The target is a helix-hairpin-helix protein from Microbacterium.

Target sequence: MSAASDGLPSGIGRPALRALESAGLRTLMDVAGRSRDEIAALHGVGPAAVRTLDTALAEAGLRFSS

Starting binder: SEAERLARRLIREIARFIRRAARRYGVNPDYVRHARRIARRYILHTMRRARRRGESSEEVFLELRRELRRWALRVIREEARRRRQQ

Backbone model:
């Protein structure tokens, strides 16, 4: 069972993974520290990736900061 | 219940850990409150889920404590570096 502090869901796609890593966001708990708008504004992070992140966050009991 | 008691204990322990790390690396209270809020939500969710699944609350507590201490130290150190670069 992967922990929310261990990584990001691979299902968001390679462009989104690269964008999050470039922004210093390596885990779901890191993403929970940012706003949805901030994440959606990253180049390579599309609406589908944001929806997938929303679901993954919720499964871990987390959410975007705003 | 045991899960609820352990969750409250873990929230307190992680909060203390975050505060001590923030003091060591010079991270301000706003970020500390932010990090504590995230940890609290994750702890409550994870311990409640473990209870629903019949998992050992003690084993999950120990695993979660280890996970959160690693996470907290990393994010506090990263925030300190970020502040120095501004």
């Amino acid at each position: 069972m992967s922990a929310a502090s261990d990584g990001l869901p691979s299902g968001i796609g390679r462009p989104a993974l690269r964008a999050l890593e470039s922004a210093g966001l390596r885990t779901l708990m890191d993403v929970a520290g940012r706003s949805r708008d901030e994440i959606a504004a990253l180049h390579g992070v599309g609406p589908a990736a944001v929806r997938t992140l929303d679901t993954a966050l919720a499964e871990a009991g987390l959410r975007f900061s705003s | 219940s045991e899960a609820e008691r352990l969750a409250r204990r873990l929230i307190r322990e992680i909060a203390r850990f975050i505060r001590r790390a923030a003091r060591r690396y010079g991270v301000n209270p706003d970020y500390v409150r932010h990090a504590r809020r995230i940890a609290r939500r994750y702890i409550l969710h994870t311990m409640r889920r473990a209870r629903r699944r019949g998992e050992s609350s003690e084993e999950v507590f120990l695993e979660l404590r280890r996970e959160l201490r690693r996470w907290a130290l990393r994010v506090i150190r990263e925030e300190a570096r970020r502040r120095r670069q501004q």

Every structure and binding outcome described here was predicted by computation, not measured.

## Round 1: A39I and E78Y

A39I and E78Y together were expected to weaken the complex with the target. On binder helix 3, E78 had formed a salt bridge with target R26, whereas tyrosine lay against target R34 and hydrogen-bonded to target E38. On helix 2, I39 lost alanine's faint contact with target M29, and binder H34 let go of target G33. The new contacts apparently did not cover the losses, so the starting binder remained the template, the best design so far and the basis for the next round.

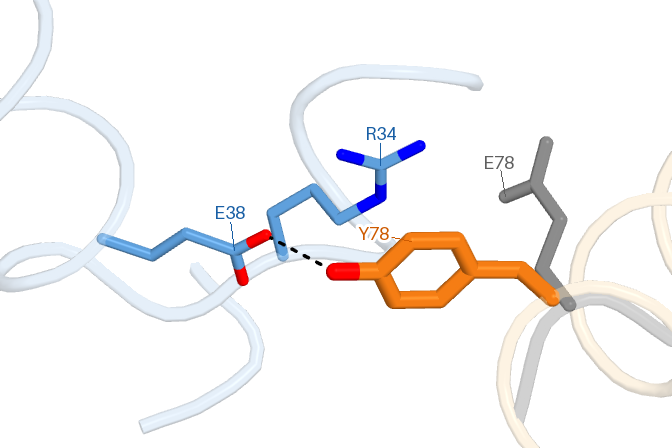
E78Y near target R34 and E38, with the old binder laid onto the new pose; close-ups show old side chains in gray, new ones in orange and target residues in blue. Dashes in these pictures mark polar contacts in a single prediction; the text counts only contacts that most of the models share.

## Round 2: Y42L, E67Y and W71E

One would expect the variant with Y42L, E67Y and W71E to bind far more weakly than the template. It could not be placed reliably on the target. Binder Y42 and W71 had both rested against target M29, while Y42 and E67 had hydrogen-bonded to target A4 and S5, respectively, in the N-terminal tail. Putting a charge beside the greasy methionine was one plausible cost.

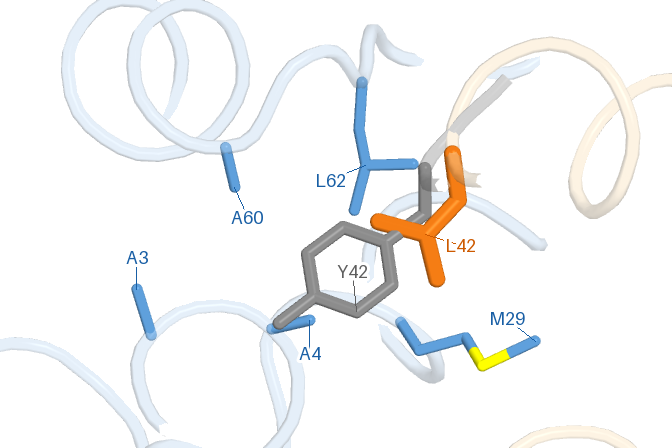
Y42L with target A4, M29 and L62.

## Round 3: H34S, R41N and R74E

The sequence containing H34S, R41N and R74E bound far more loosely in the prediction, with no dependable pose. Binder H34 and R41 had touched target G33 and R63, respectively, and both replacements were shorter. Binder R74 had formed a salt bridge with target D30, which a glutamate would tend to repel.

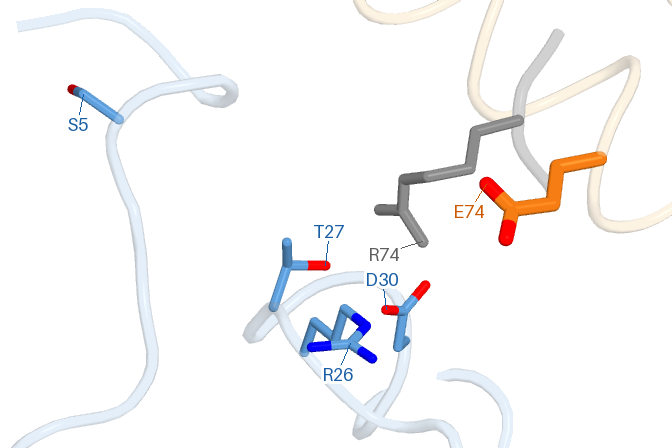
R74E with target R26, T27 and D30.

## Round 4: R53L, R74H and E78G

With R53L, R74H and E78G, the binder's predicted hold was weaker. Histidine 74 still touched target D30 but formed no salt bridge, and glycine 78 gave up the one to target R26. Binder position 53 stayed clear of the target. The lost charge pairs probably mattered, and glycine may also have destabilized helix 3.

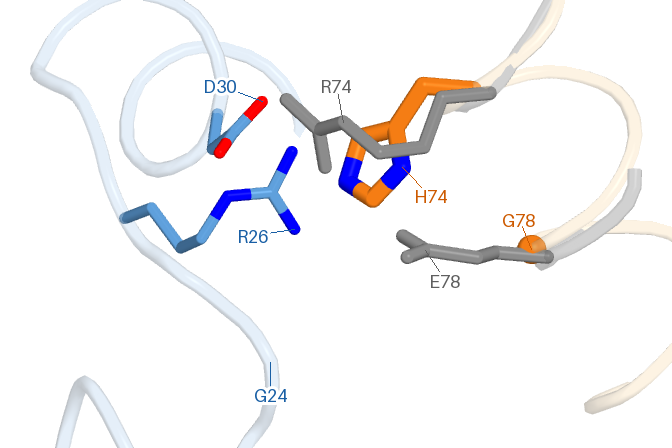
R74H and E78G near target R26 and D30, with the old binder laid onto the new pose.

## Round 5: Y42M, W71I and V75Y

The complex bearing Y42M, W71I and V75Y was likely far looser than the template's, and its arrangement was uncertain. The binder lost both aromatic rings beside target M29, while a bulky tyrosine replaced a valine that had only grazed target D30. Either lost packing or new crowding could have been responsible.

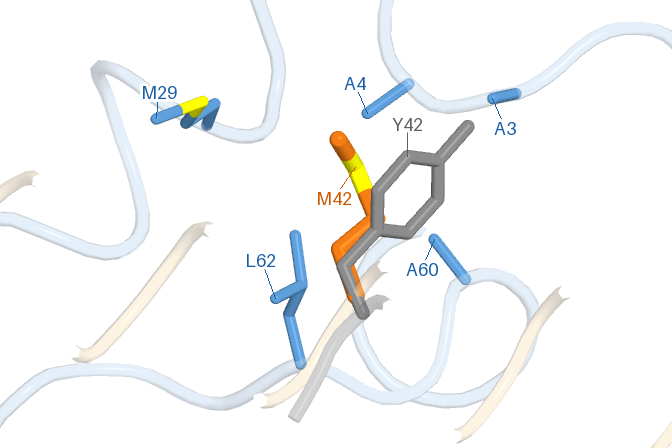
Y42M with target A4, M29 and L62.

## Round 6: R41L and E78L

R41L and E78L were expected to leave binding about unchanged. Leucine 41 removed a like-charge pairing with target R63 but only brushed target G61 and L62. Leucine 78 traded its predecessor's salt bridge with target R26 for contact with target R34. The binder shifted and formed new hydrogen bonds to the target backbone, perhaps offsetting the losses. The template was kept.

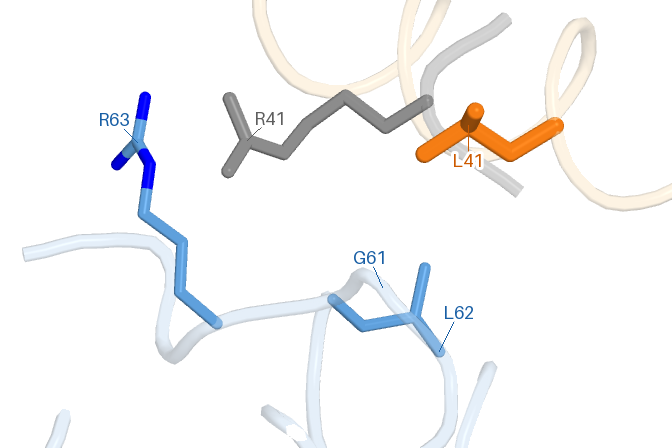
R41L with target G61, L62 and R63.

## Round 7: R41Y, E67Y and W71L

One would expect much weaker binding from the variant with R41Y, E67Y and W71L, for which no trustworthy pose emerged. Binder R41 had lain along target R63, E67 had hydrogen-bonded to target S5, and W71 had covered target M29. Leucine kept position 71 hydrophobic but offered less surface, and either new tyrosine may have fitted poorly.

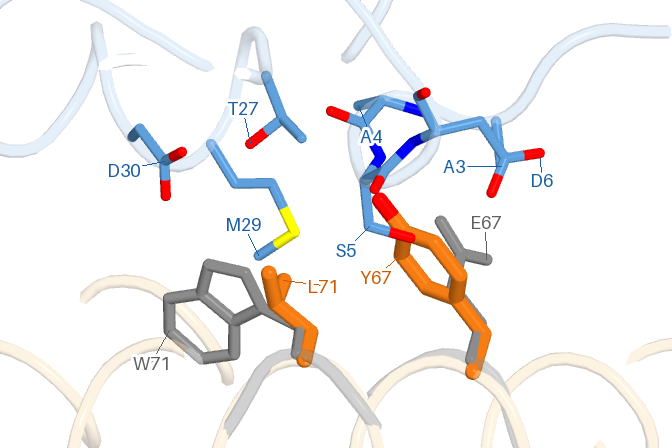
E67Y and W71L laid onto the earlier design's pose, near target S5, M29 and D30.

## Round 8: Y42F and R53Y

The sequence containing Y42F and R53Y was predicted to bind more loosely. Phenylalanine 42 sat against target S2, A4, M29 and L62 but, lacking a hydroxyl, lost the hydrogen bond to the A4 backbone. Binder R49, E67 and E78 also lost polar contacts. Since position 53 stayed off the target, Y42F was the likelier cause.

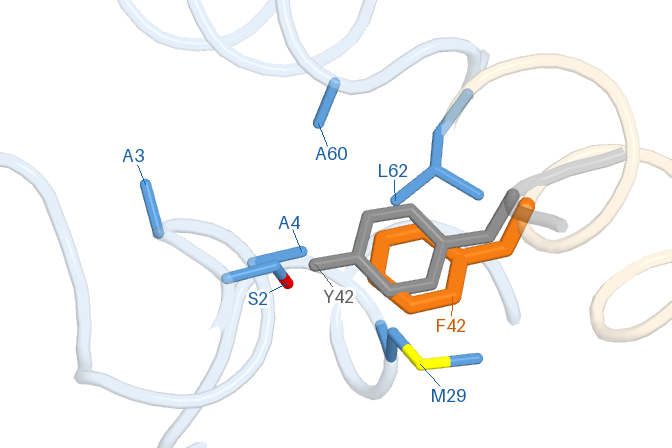
Y42F with target S2, A4, M29 and L62.

## Round 9: L68V

In the L68V variant, the binder's computed hold was far stronger. This helix 3 position touched target M29 both before and after, but its surroundings changed. Binder W71 gained a hydrogen bond to target D30, and binder Y42 reached target L62. Binder E67 left target S5 and ended up near the like-charged D6. The smaller side chain may have let the neighbouring rings settle more snugly. This variant became the template.

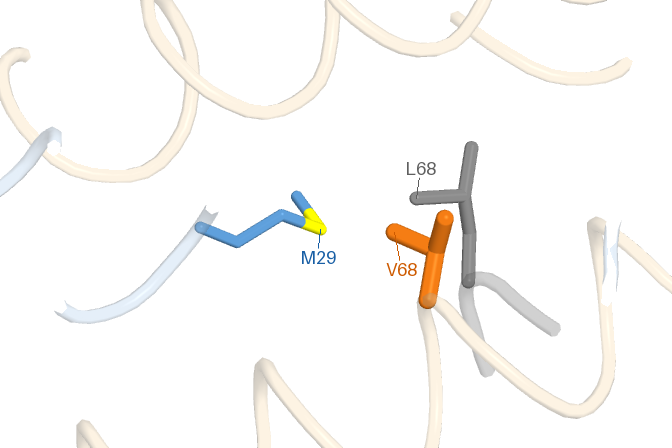
L68V beside target M29.

## Round 10: R41L and R74L

The complex bearing R41L and R74L was likely far looser than the new template's, with no convincing pose. The substitutions removed like-charge pairings with target R63 and R26, but also binder R74's salt bridge to target D30. R41L had been tolerated in round 6, albeit in another background, so suspicion fell mainly on R74L.

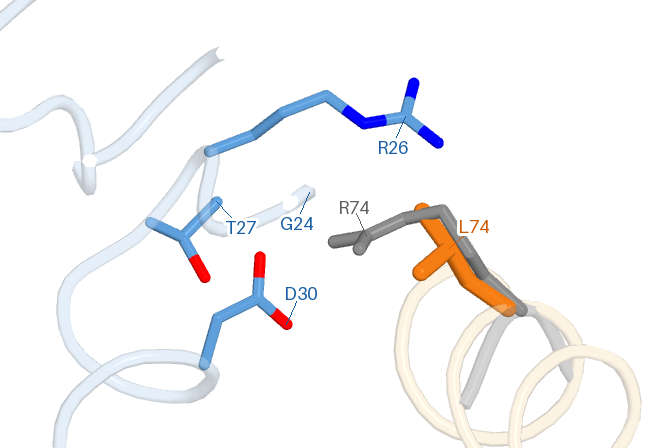
R74L laid onto the earlier design's pose, near target R26 and D30.

## Round 11: E67D and V75P

E67D and V75P were expected to weaken the complex greatly. Binder E67 had touched target D6, whereas the shorter aspartate only skimmed target S2 and S5. Proline 75 lost valine's faint contact with target D30. These small changes hardly explained the drop, but proline lacks the backbone NH a helix needs and may have disrupted helix 3.

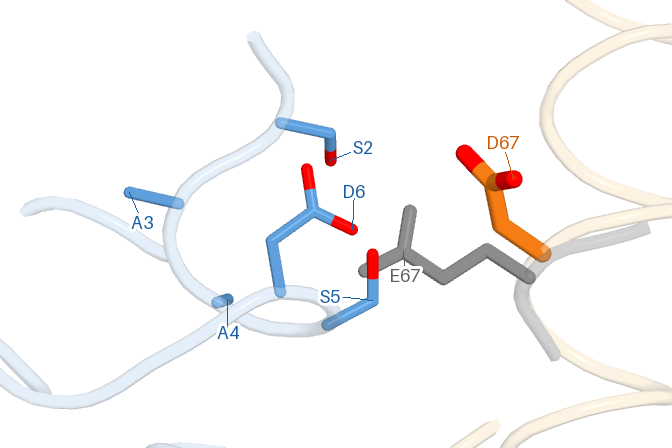
E67D with target S2, S5 and D6.

## Round 12: I38A, R41Q and E67L

One would expect the variant with I38A, R41Q and E67L to bind far more weakly, and its position on the target was unresolved. Alanine removed most of the binder side chain that had met target A32, and glutamine replaced the arginine beside target R63. Leucine 67 removed the negative charge near target D6 but offered no side-chain hydrogen bonds to the tail.

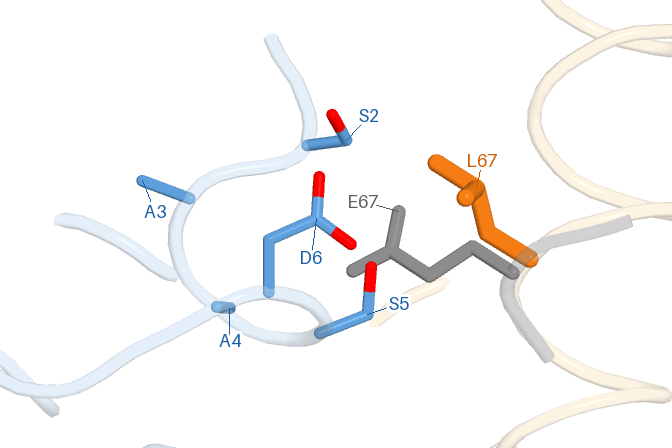
E67L with target A4, S5 and D6.

## Round 13: I38E and E59R

The sequence containing I38E and E59R bound far more loosely in the prediction and found no reliable placement. The binder's E59, on helix 3, had only brushed target M1. Binder I38 had made hydrophobic contact with target A32, so a charge there seemed the more damaging change.

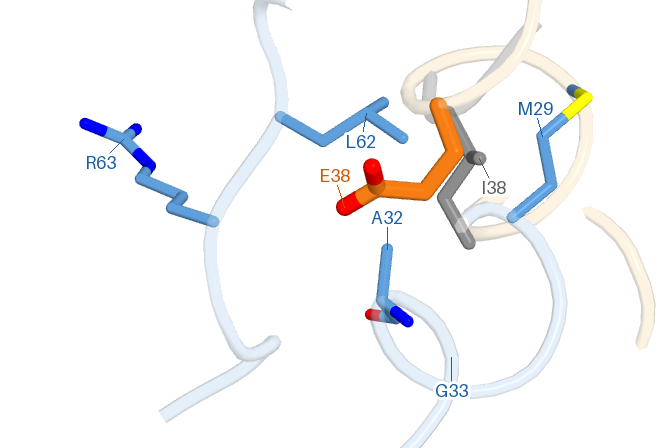
I38E laid onto the earlier design's pose, near target M29, A32 and L62.

## Round 14: Y42F and E59D

With Y42F and E59D, the binder's modelled hold was weaker. Phenylalanine 42 kept target M29 and L62 but lost target A60, and aspartate 59 lost the glancing contact with target M1. Echoing round 8, this suggested a preference for tyrosine, although Y42 had no hydrogen bond to the target in this template.

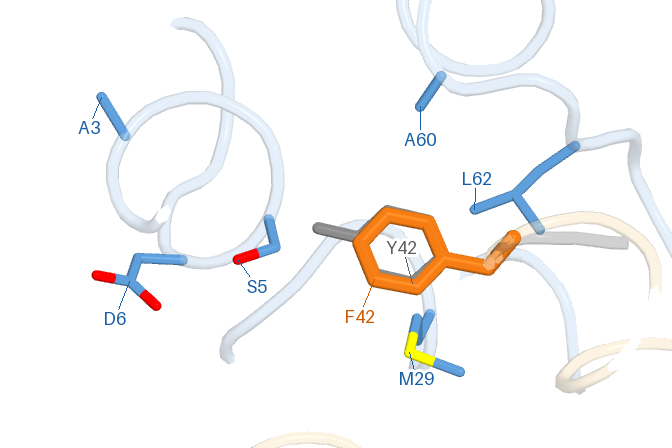
Y42F with target M29, A60 and L62.

## Round 15: E55L and E67Q

The complex bearing E55L and E67Q was likely tighter than the template's. Glutamate 67 had faced the like charge of target D6, whereas glutamine hydrogen-bonded to D6 and to the backbone of target A4. A neutral amide of the same length plausibly turned repulsion into attraction. Leucine 55, in a binder loop, lightly touched target A3 and may also have helped. Both substitutions entered the template.

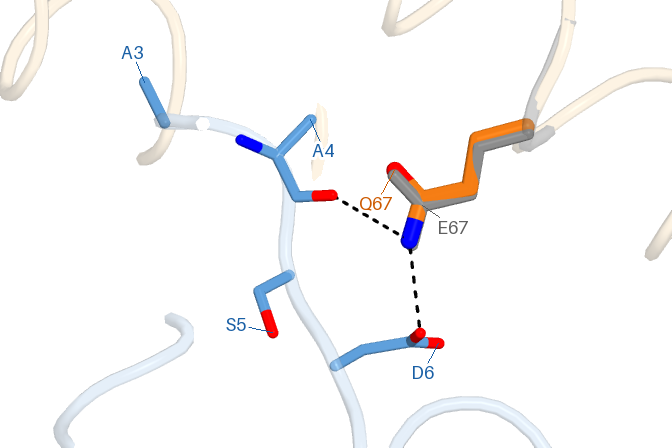
E67Q with target A4, S5 and D6.

## Round 16: I38V, Q67I and W71F

I38V, Q67I and W71F were expected to weaken the complex substantially. Valine 38 kept target A32 but no longer reached target M29. Isoleucine 67 lost the hydrogen bonds to target A4 and D6, and phenylalanine 71 stayed on M29 but lacked tryptophan's ring NH for bonding to target D30. Binder Y42 and R49 formed new polar contacts with D6, apparently too little to compensate.

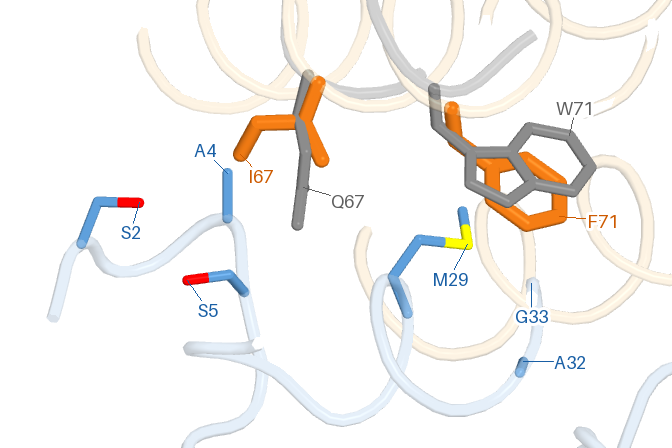
Q67I and W71F near target A4, S5, M29 and G33, with the old binder laid onto the new pose.

## Round 17: S1N and R19E

One would expect the variant with S1N and R19E to bind about as tightly as the template. Neither the binder's first residue nor position 19 on helix 1 engaged the target before or after, which probably explained why even a charge reversal mattered little. The template stayed as it was.

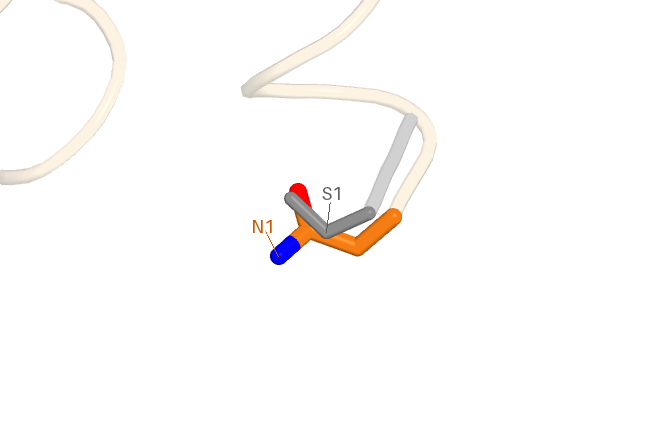
S1N, with no target residue close enough to be drawn.

## Round 18: R41N, R49V and W71N

The sequence containing R41N, R49V and W71N was predicted to bind far more loosely. Asparagine 41 lost contact with target R63, and valine 49 could not replace arginine's hydrogen bonds to the backbones of target A3 and E59. Asparagine 71 still touched target M29 but bonded to target T27 instead of D30. Binder Q67 also lost its bond to target D6. The shorter side chains seemed unable to sustain the polar network.

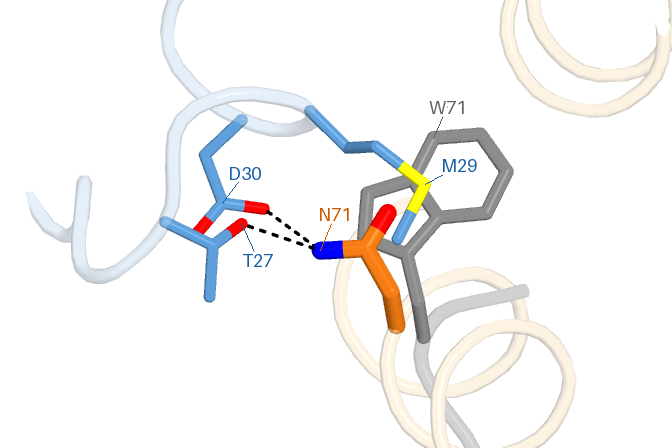
W71N with target T27, M29 and D30.

## Round 19: H34L, R66A and A80G

With H34L, R66A and A80G, the binder's predicted hold was stronger. Leucine 34 gave up histidine's hydrogen bond to target G33 but still lay against it, and a nonpolar side chain may suit the flat surface a glycine leaves. Binder positions 66 and 80, on helix 3, stayed off the target. The contacts alone did not explain the gain, and all three substitutions were carried forward.

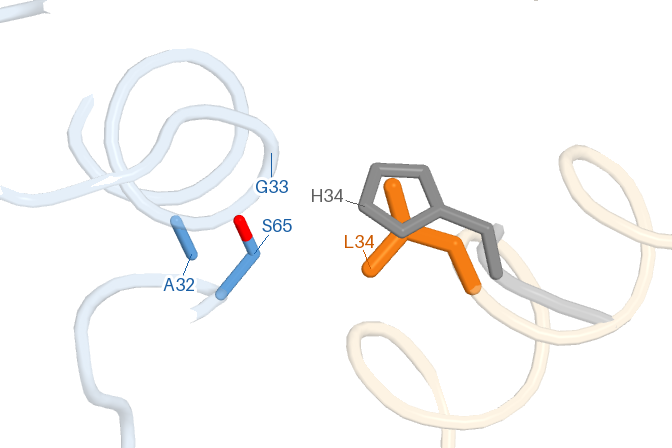
H34L with target A32, G33 and S65.

## What the predictions favor

The best design came from round 19 and carried H34L, E55L, R66A, E67Q, L68V and A80G. It was predicted to bind far better than the starting binder, with a confidently modelled interface.

Final binder: SEAERLARRLIREIARFIRRAARRYGVNPDYVRLARRIARRYILHTMRRARRRGLSSEEVFLELRAQVRRWALRVIREEGRRRRQQ

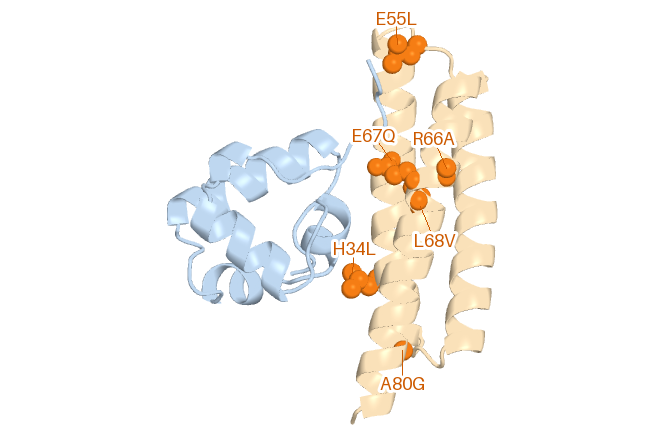
The final complex, with the target in pale blue, the binder in pale orange and side chains that differ from the start as orange spheres.

The predictions favored a hydrophobic cluster from binder helices 2 and 3 around target M29: isoleucine at 38, tyrosine at 42 and tryptophan at 71. Y42 and W71 combined broad rings with hydrogen bonds, in the final design to target S5 and D30, respectively. Nearby, valine was preferred to leucine at 68, the only substitution tested alone. Leucine was accommodated at 34, against target G33.

Around that cluster, the models favored polar side chains with enough reach: glutamine at 67 for target A4 and D6, arginine at 74 for target D30, and arginine at 49 for the backbones of target A3 and E59. Binder H45 also bonded to the target's E59 backbone, though it was never varied. Positions 41 and 78 tolerated leucine when changed together.

Though inferred from grouped substitutions, the changes the predictions disfavored were shrinking or charging positions 38 and 71, replacing Y42 even with phenylalanine, putting acidic or hydrophobic residues at 67, removing R74's positive charge, and placing proline within helix 3.